A lone aspartate sits among leucines and isoleucines in the binding site of this target, an aspartyl-phosphate phosphatase of the Spo0E family from Bacillaceae. Facing it is a helical minibinder of 94 residues. Every structure and effect described here is computed, not measured.

The target's sequence: MLLFKLVQTEKKIMEYQQAMYDLAKASGLNDPHVLSISQKLDKEILFFQKNSINQPKVPKYKPVVRF

The starting binder: PLEKFLDLISGESLSIKEIKIALRFFLRTLALEPGTSESESNEYNELADKVVDVGDDDKEALKEIIDEAEKLIKDSPEVKKEFVKAARKALKSN

At the outset, the binder's first helix lies against the target around Tyr21. Its second runs from target Leu29 past that aspartate, Asp42, to Phe48, and its third reaches target Gln49 and Ile53. Each step makes one replacement in the current lead, the best binder so far.

Say we engineer P1M into the binder: gain, loss, or no real change in binding? A predicted gain. Proline at the binder's N-terminus only grazes target Gln17, whereas methionine lies against Gln17, Gln18 and Tyr21. Binder Leu8 also picks up target Tyr21, while binder Leu14 lets go of target Leu29. A long, flexible side chain seems to reach surface that proline's compact ring cannot. Met1 is carried forward.

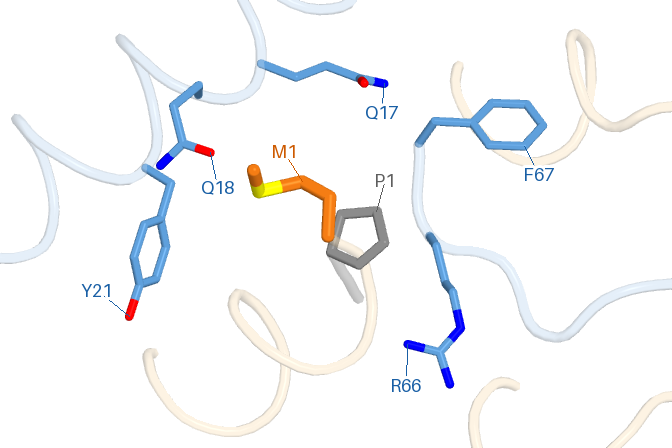
P1M with the old side chain in gray, the new one in orange, and target residues including Gln17, Gln18 and Tyr21 in blue. Each close-up shows one of several predicted models, with close polar atoms joined by dashes; the discussion ignores those that don't recur across predictions.

What does A31S mean for target engagement? Stronger engagement is predicted. In the second helix, alanine's faint contact with target Gln49 gives way to serine's equally faint one with Ile45, and binder Leu14 regains target Leu29. These small shifts don't clearly explain the improvement, but Ser31 joins the current lead.

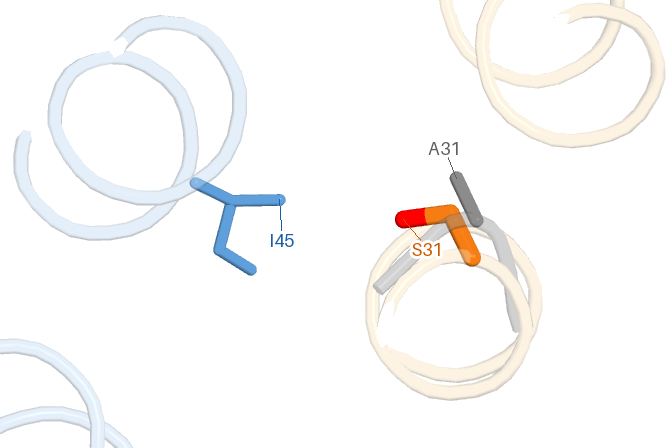
A31S beside target Ile45.

Does L32F damage binding? It doesn't; predicted binding is about the same. Leucine in the second helix nestles against target Ile13, Ile45 and Phe48, and phenylalanine keeps these while adding Glu10. Binder Ser31 gains hydrogen bonding to target Gln49, but binder Ile21 loses target Leu35, and binder Arg28 loses target Ile45 and Leu46. The gains and losses may cancel, and the current lead stands.

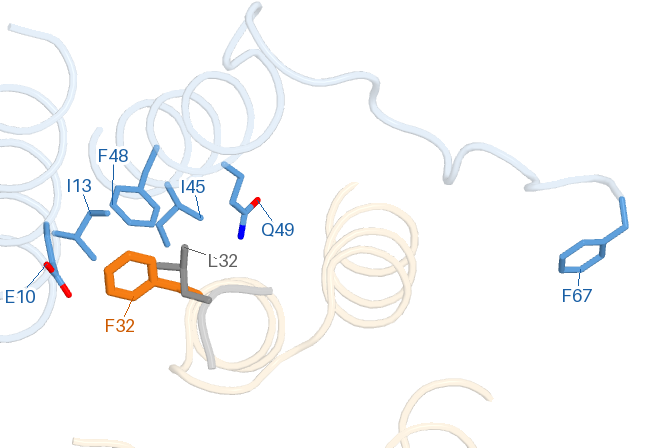
L32F among target Glu10, Ile13, Ile45 and Phe48.

Suppose we make L32I: does binding gain, lose or hold? It gains, in the prediction. Isoleucine keeps leucine's hydrophobic partners, target Ile13, Ile45 and Phe48, and also meets Gln49. The two side chains are the same size, so the benefit probably comes from shape: branching closer to the backbone may fit this patch more snugly. Ile32 is kept.

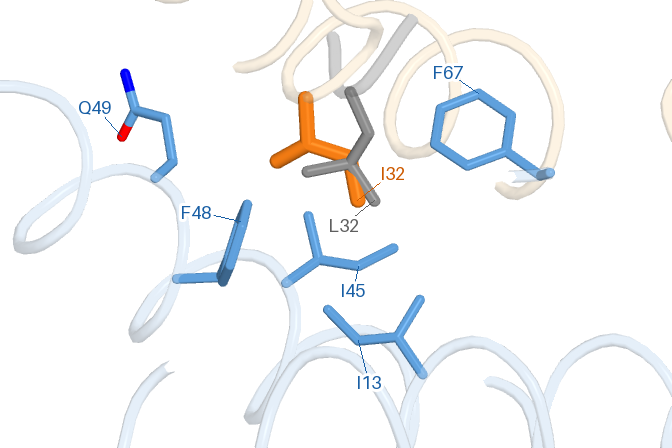
L32I with target Ile13, Ile45, Phe48 and Gln49.

How does engagement respond to M1P? It is predicted to weaken. Restoring proline gives up methionine's contacts with target Gln18 and Tyr21 and leaves only a brush with Gln17. Binder Phe5 gains target Leu29, apparently too little to make up for the lost reach. Met1 stays.

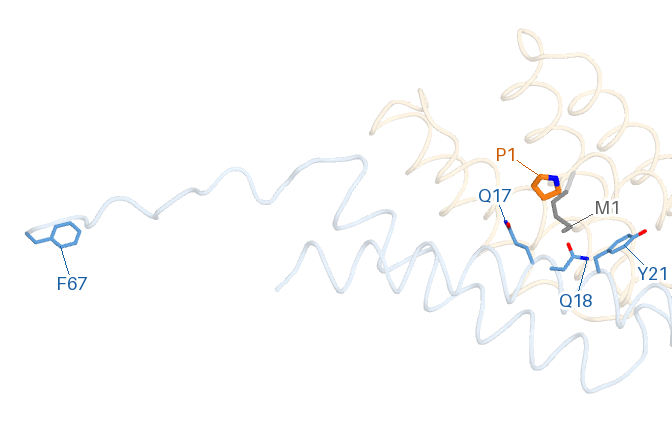
M1P near target Gln17, Gln18 and Tyr21.

Is E18P harmful to binding? It is; modelled binding suffers. Glutamate, early in the second helix, rests against target Leu29 and Asn30 and hydrogen-bonds to the Asn30 backbone. Proline touches both residues but cannot make that bond, a plausible cause of the decline. Binder Leu8 also trades target Tyr21 for Leu29. The current lead keeps Glu18.

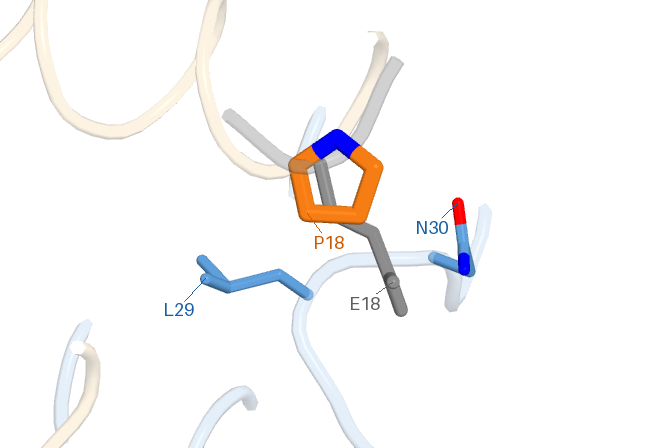
E18P beside target Leu29 and Asn30.

With F5M, should we expect a gain, a loss, or no real change? No real change in computed binding. Phenylalanine in the first helix contacts target Met20 and Tyr21, while methionine holds only Tyr21. Farther off, binder Glu38 shifts from target Ile53 to Asn54. Another sizeable hydrophobic side chain seems adequate here, but it offers no advantage, so Phe5 remains.

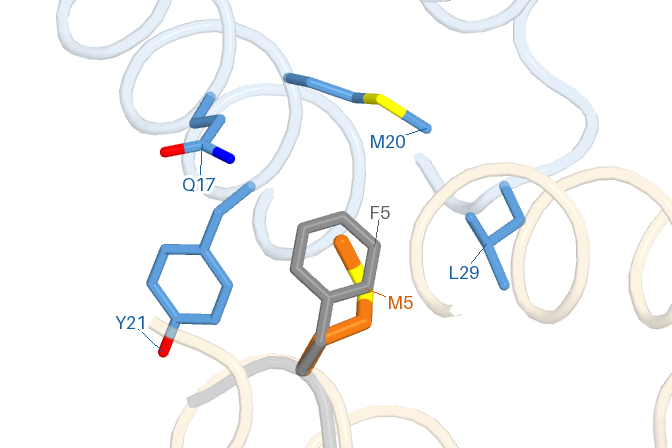
F5M with target Gln17, Met20, Tyr21 and Leu29.

What is the consequence of R24A for engagement? Weaker engagement is expected. Arginine reaches from the second helix to lie against target Asp42 and form a salt bridge with it. Alanine, short and uncharged, makes no lasting contact with the target. Losing that charge pairing is the likely cost, and Arg24 is retained.

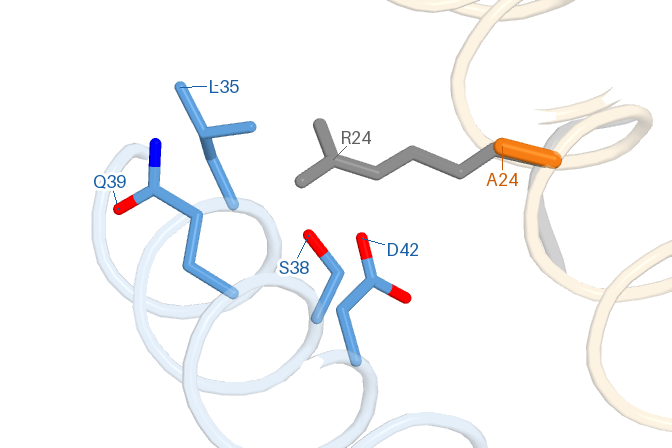
R24A facing target Leu35, Ser38, Gln39 and Asp42.

Does I32S hurt binding? It does; predicted binding suffers badly. Where isoleucine spans target Ile13, Ile45, Phe48 and Gln49, serine reaches only Ile45. A small polar group presumably leaves this greasy patch poorly covered. New contacts elsewhere, including a hydrogen bond from binder Asn45 to target Gln49, don't rescue the variant, and it is set aside.

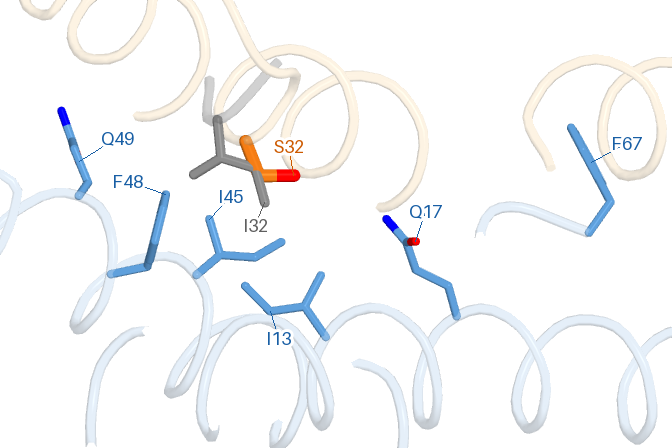
I32S among target Ile13, Ile45, Phe48 and Gln49.

Say we introduce E18L: is binding better, worse or unchanged? Far worse, by the prediction. Leucine has no side-chain group to reproduce glutamate's hydrogen bond to the backbone of target Asn30. That fits the proline result, but this variant cannot be placed reliably on the target, so contacts can't explain why the drop is steeper. Glu18 stays.

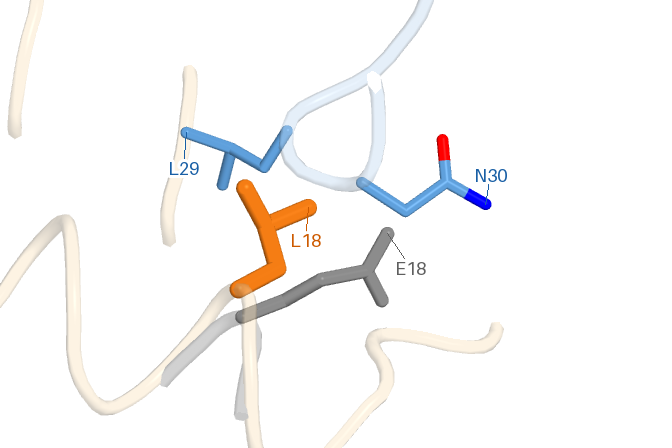
E18L laid onto the earlier design's pose, beside target Leu29 and Asn30.

Where does I32P leave target engagement? Much weaker, as modelled. Proline retains target Ile45 and Phe48 but loses Ile13 and Gln49, and with no backbone amide hydrogen it may also distort the end of the second helix. Distant contacts rearrange too: binder Phe5 loses target Tyr21, while binder Asp7 bonds to target Tyr21 and Lys25. The current lead keeps Ile32.

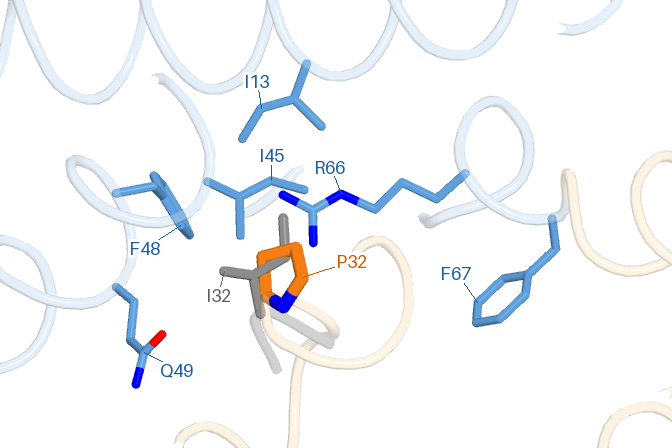
I32P with target Ile13, Ile45, Phe48 and Gln49.

Does M1H impair binding? It does; predicted binding falls. Histidine touches and hydrogen-bonds to target Gln17 and Gln18, but lacks methionine's contact with Tyr21. Proline misses that tyrosine too, which suggests that covering its ring is worth more than bonding to glutamines that water can readily satisfy. Met1 holds its place.

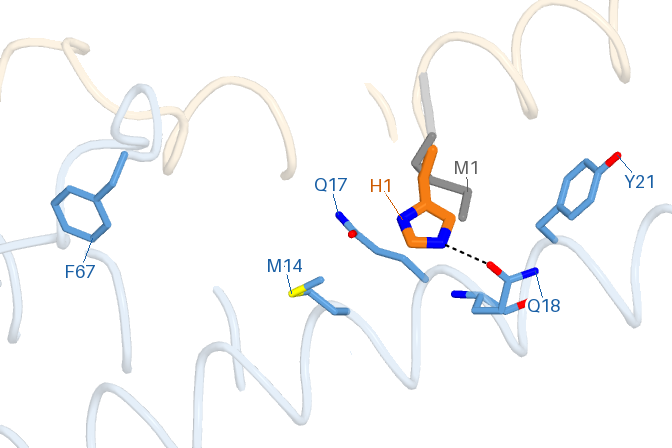
M1H near target Met14, Gln17, Gln18 and Tyr21.

If we build in L8S, is that a gain, a loss, or neither? A large predicted loss. Leucine in the first helix covers target Tyr21, Ala24 and Lys25, and serine keeps only Tyr21. Alanine's methyl group and lysine's hydrocarbon stem both suit a nonpolar neighbor, and serine is probably too short and polar to serve. Leu8 is retained.

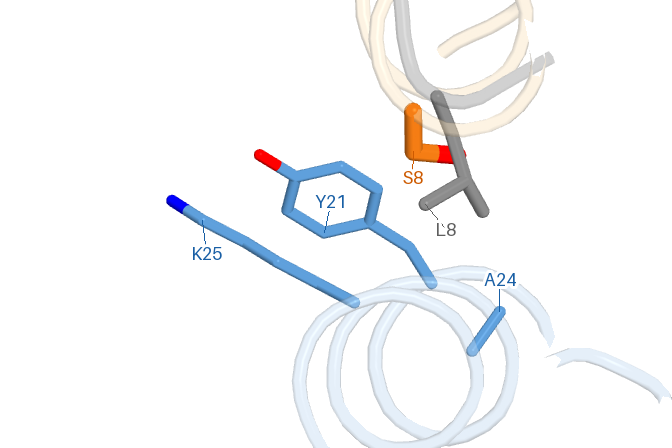
L8S against target Tyr21, Ala24 and Lys25.

What happens to engagement with F5G? It is expected to weaken. Glycine has no side chain to take over phenylalanine's contacts with target Met20 and Tyr21. Binder Met1 and Leu8 also lose part of their footing, although binder Asp7 gains target Tyr21 and Lys25. Since methionine is tolerated at position 5, hydrophobic bulk seems to matter more than aromaticity. Phe5 stays.

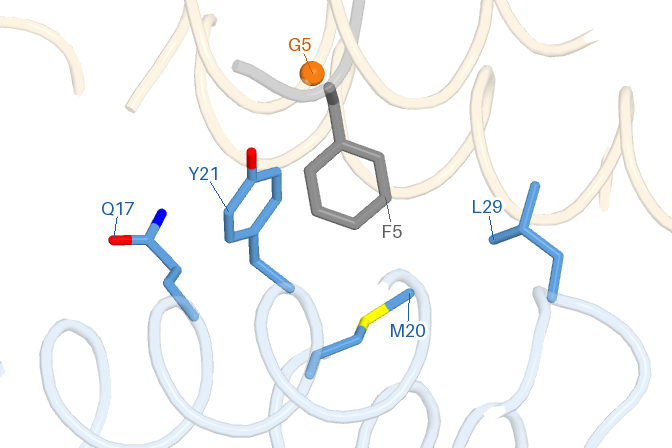
F5G with target Gln17, Met20, Tyr21 and Leu29.

Is K4I damaging to binding? It is; computed binding drops sharply. Lysine in the first helix leans on target Tyr21, and isoleucine keeps that contact while adding Gln17. However, binder Met1 loses target Gln18 and Tyr21, and binder Phe5 also loses the tyrosine as binder Asp7 engages it. The damage may come from unsettling these neighbors, and the replacement is dropped.

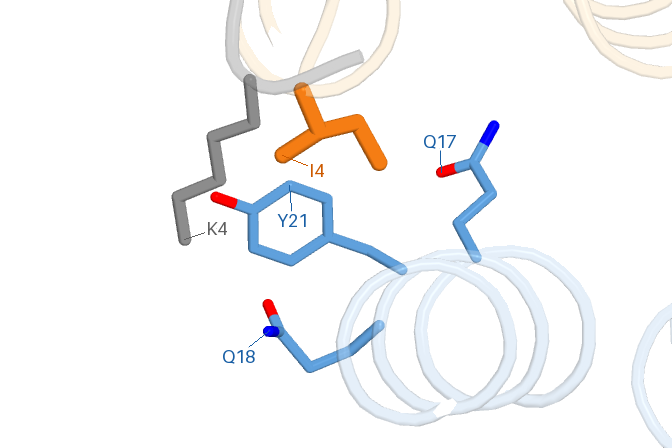
K4I beside target Gln17, Gln18 and Tyr21.

Suppose we try E33V: gain, loss, or no real change? A predicted loss. Glutamate, in the loop after the second helix, only skims target Phe67, and valine has no consistent partner on the target. So faint a contact doesn't explain the result. The current lead keeps Glu33.

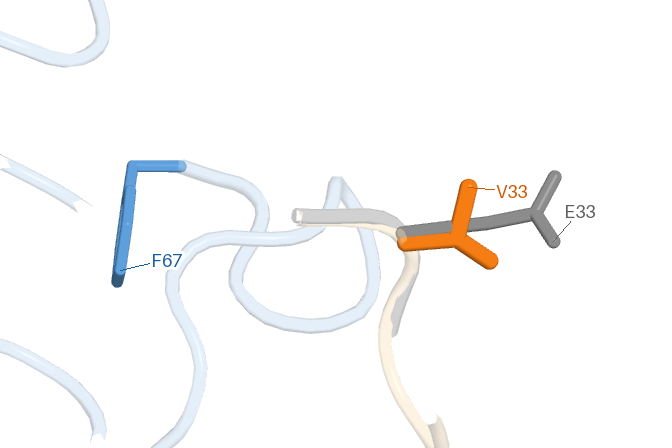
E33V near target Phe67.

How does R28Y affect engagement? Much weaker engagement is predicted. Arginine in the second helix forms a salt bridge with target Asp42 and lies along Ile45 and Leu46. Tyrosine offers neither the charge nor the flexibility, which may be the problem, though the variant's placement is too uncertain to read new contacts from. Arg28 remains.

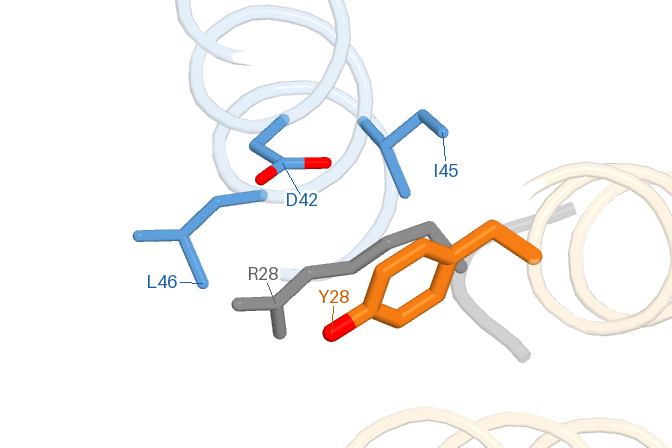
R28Y with target Asp42, Ile45 and Leu46.

Does P77S harm binding? It doesn't; predicted binding is stable. This binder loop position has no sustained contact with the target as either proline or serine, so the interface probably has little reason to notice. The current lead is unchanged.

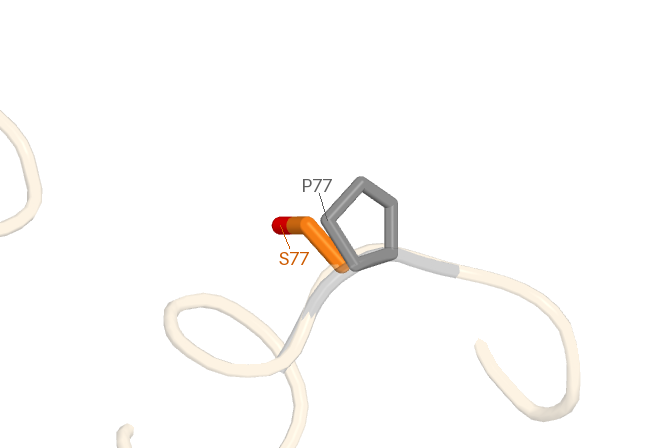
P77S, with no target residue close enough to be drawn.

The best design overall carries P1M, A31S and L32I. Its predicted binding is far better than that of the starting design, and its interface is modelled with confidence.

Its sequence: MLEKFLDLISGESLSIKEIKIALRFFLRTLSIEPGTSESESNEYNELADKVVDVGDDDKEALKEIIDEAEKLIKDSPEVKKEFVKAARKALKSN

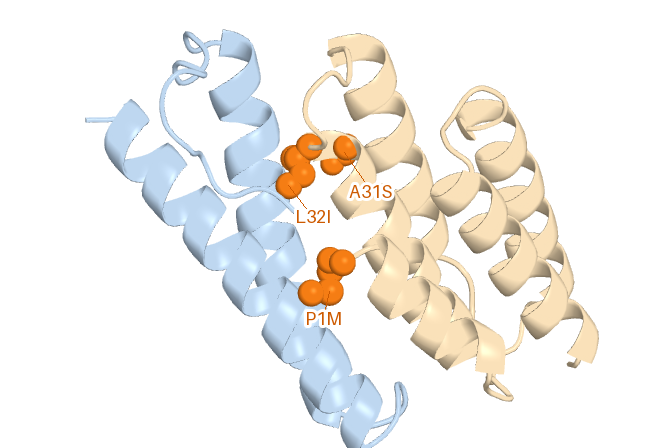
The whole final complex, with the target in pale blue, the binder in pale orange, and the side chains changed by P1M, A31S and L32I as orange spheres.

So what does this target want from a binder? Around target Tyr21, the predictions favor nonpolar coverage from the binder's N-terminal end: methionine at position 1, phenylalanine or methionine at 5, and leucine at 8, with lysine preferred over isoleucine at 4. Along the second helix they favor Glu18 for its hydrogen bond to the backbone of target Asn30, and arginines at 24 and 28 to pair with target Asp42. Binder position 32 calls for a substantial hydrophobic side chain against target Ile13, Ile45 and Phe48, with isoleucine the best of those tried. Binder Ser31 and Glu33 are also preferred, for reasons the contacts leave open.

The predictions argue against shrinking the hydrophobic anchors to serine or glycine, removing the charges at binder positions 18, 24 and 28, and putting proline at 1, 18 or 32. They also caution against judging a replacement by its own new contacts, since an added hydrogen bond or a larger footprint can come with lost packing nearby.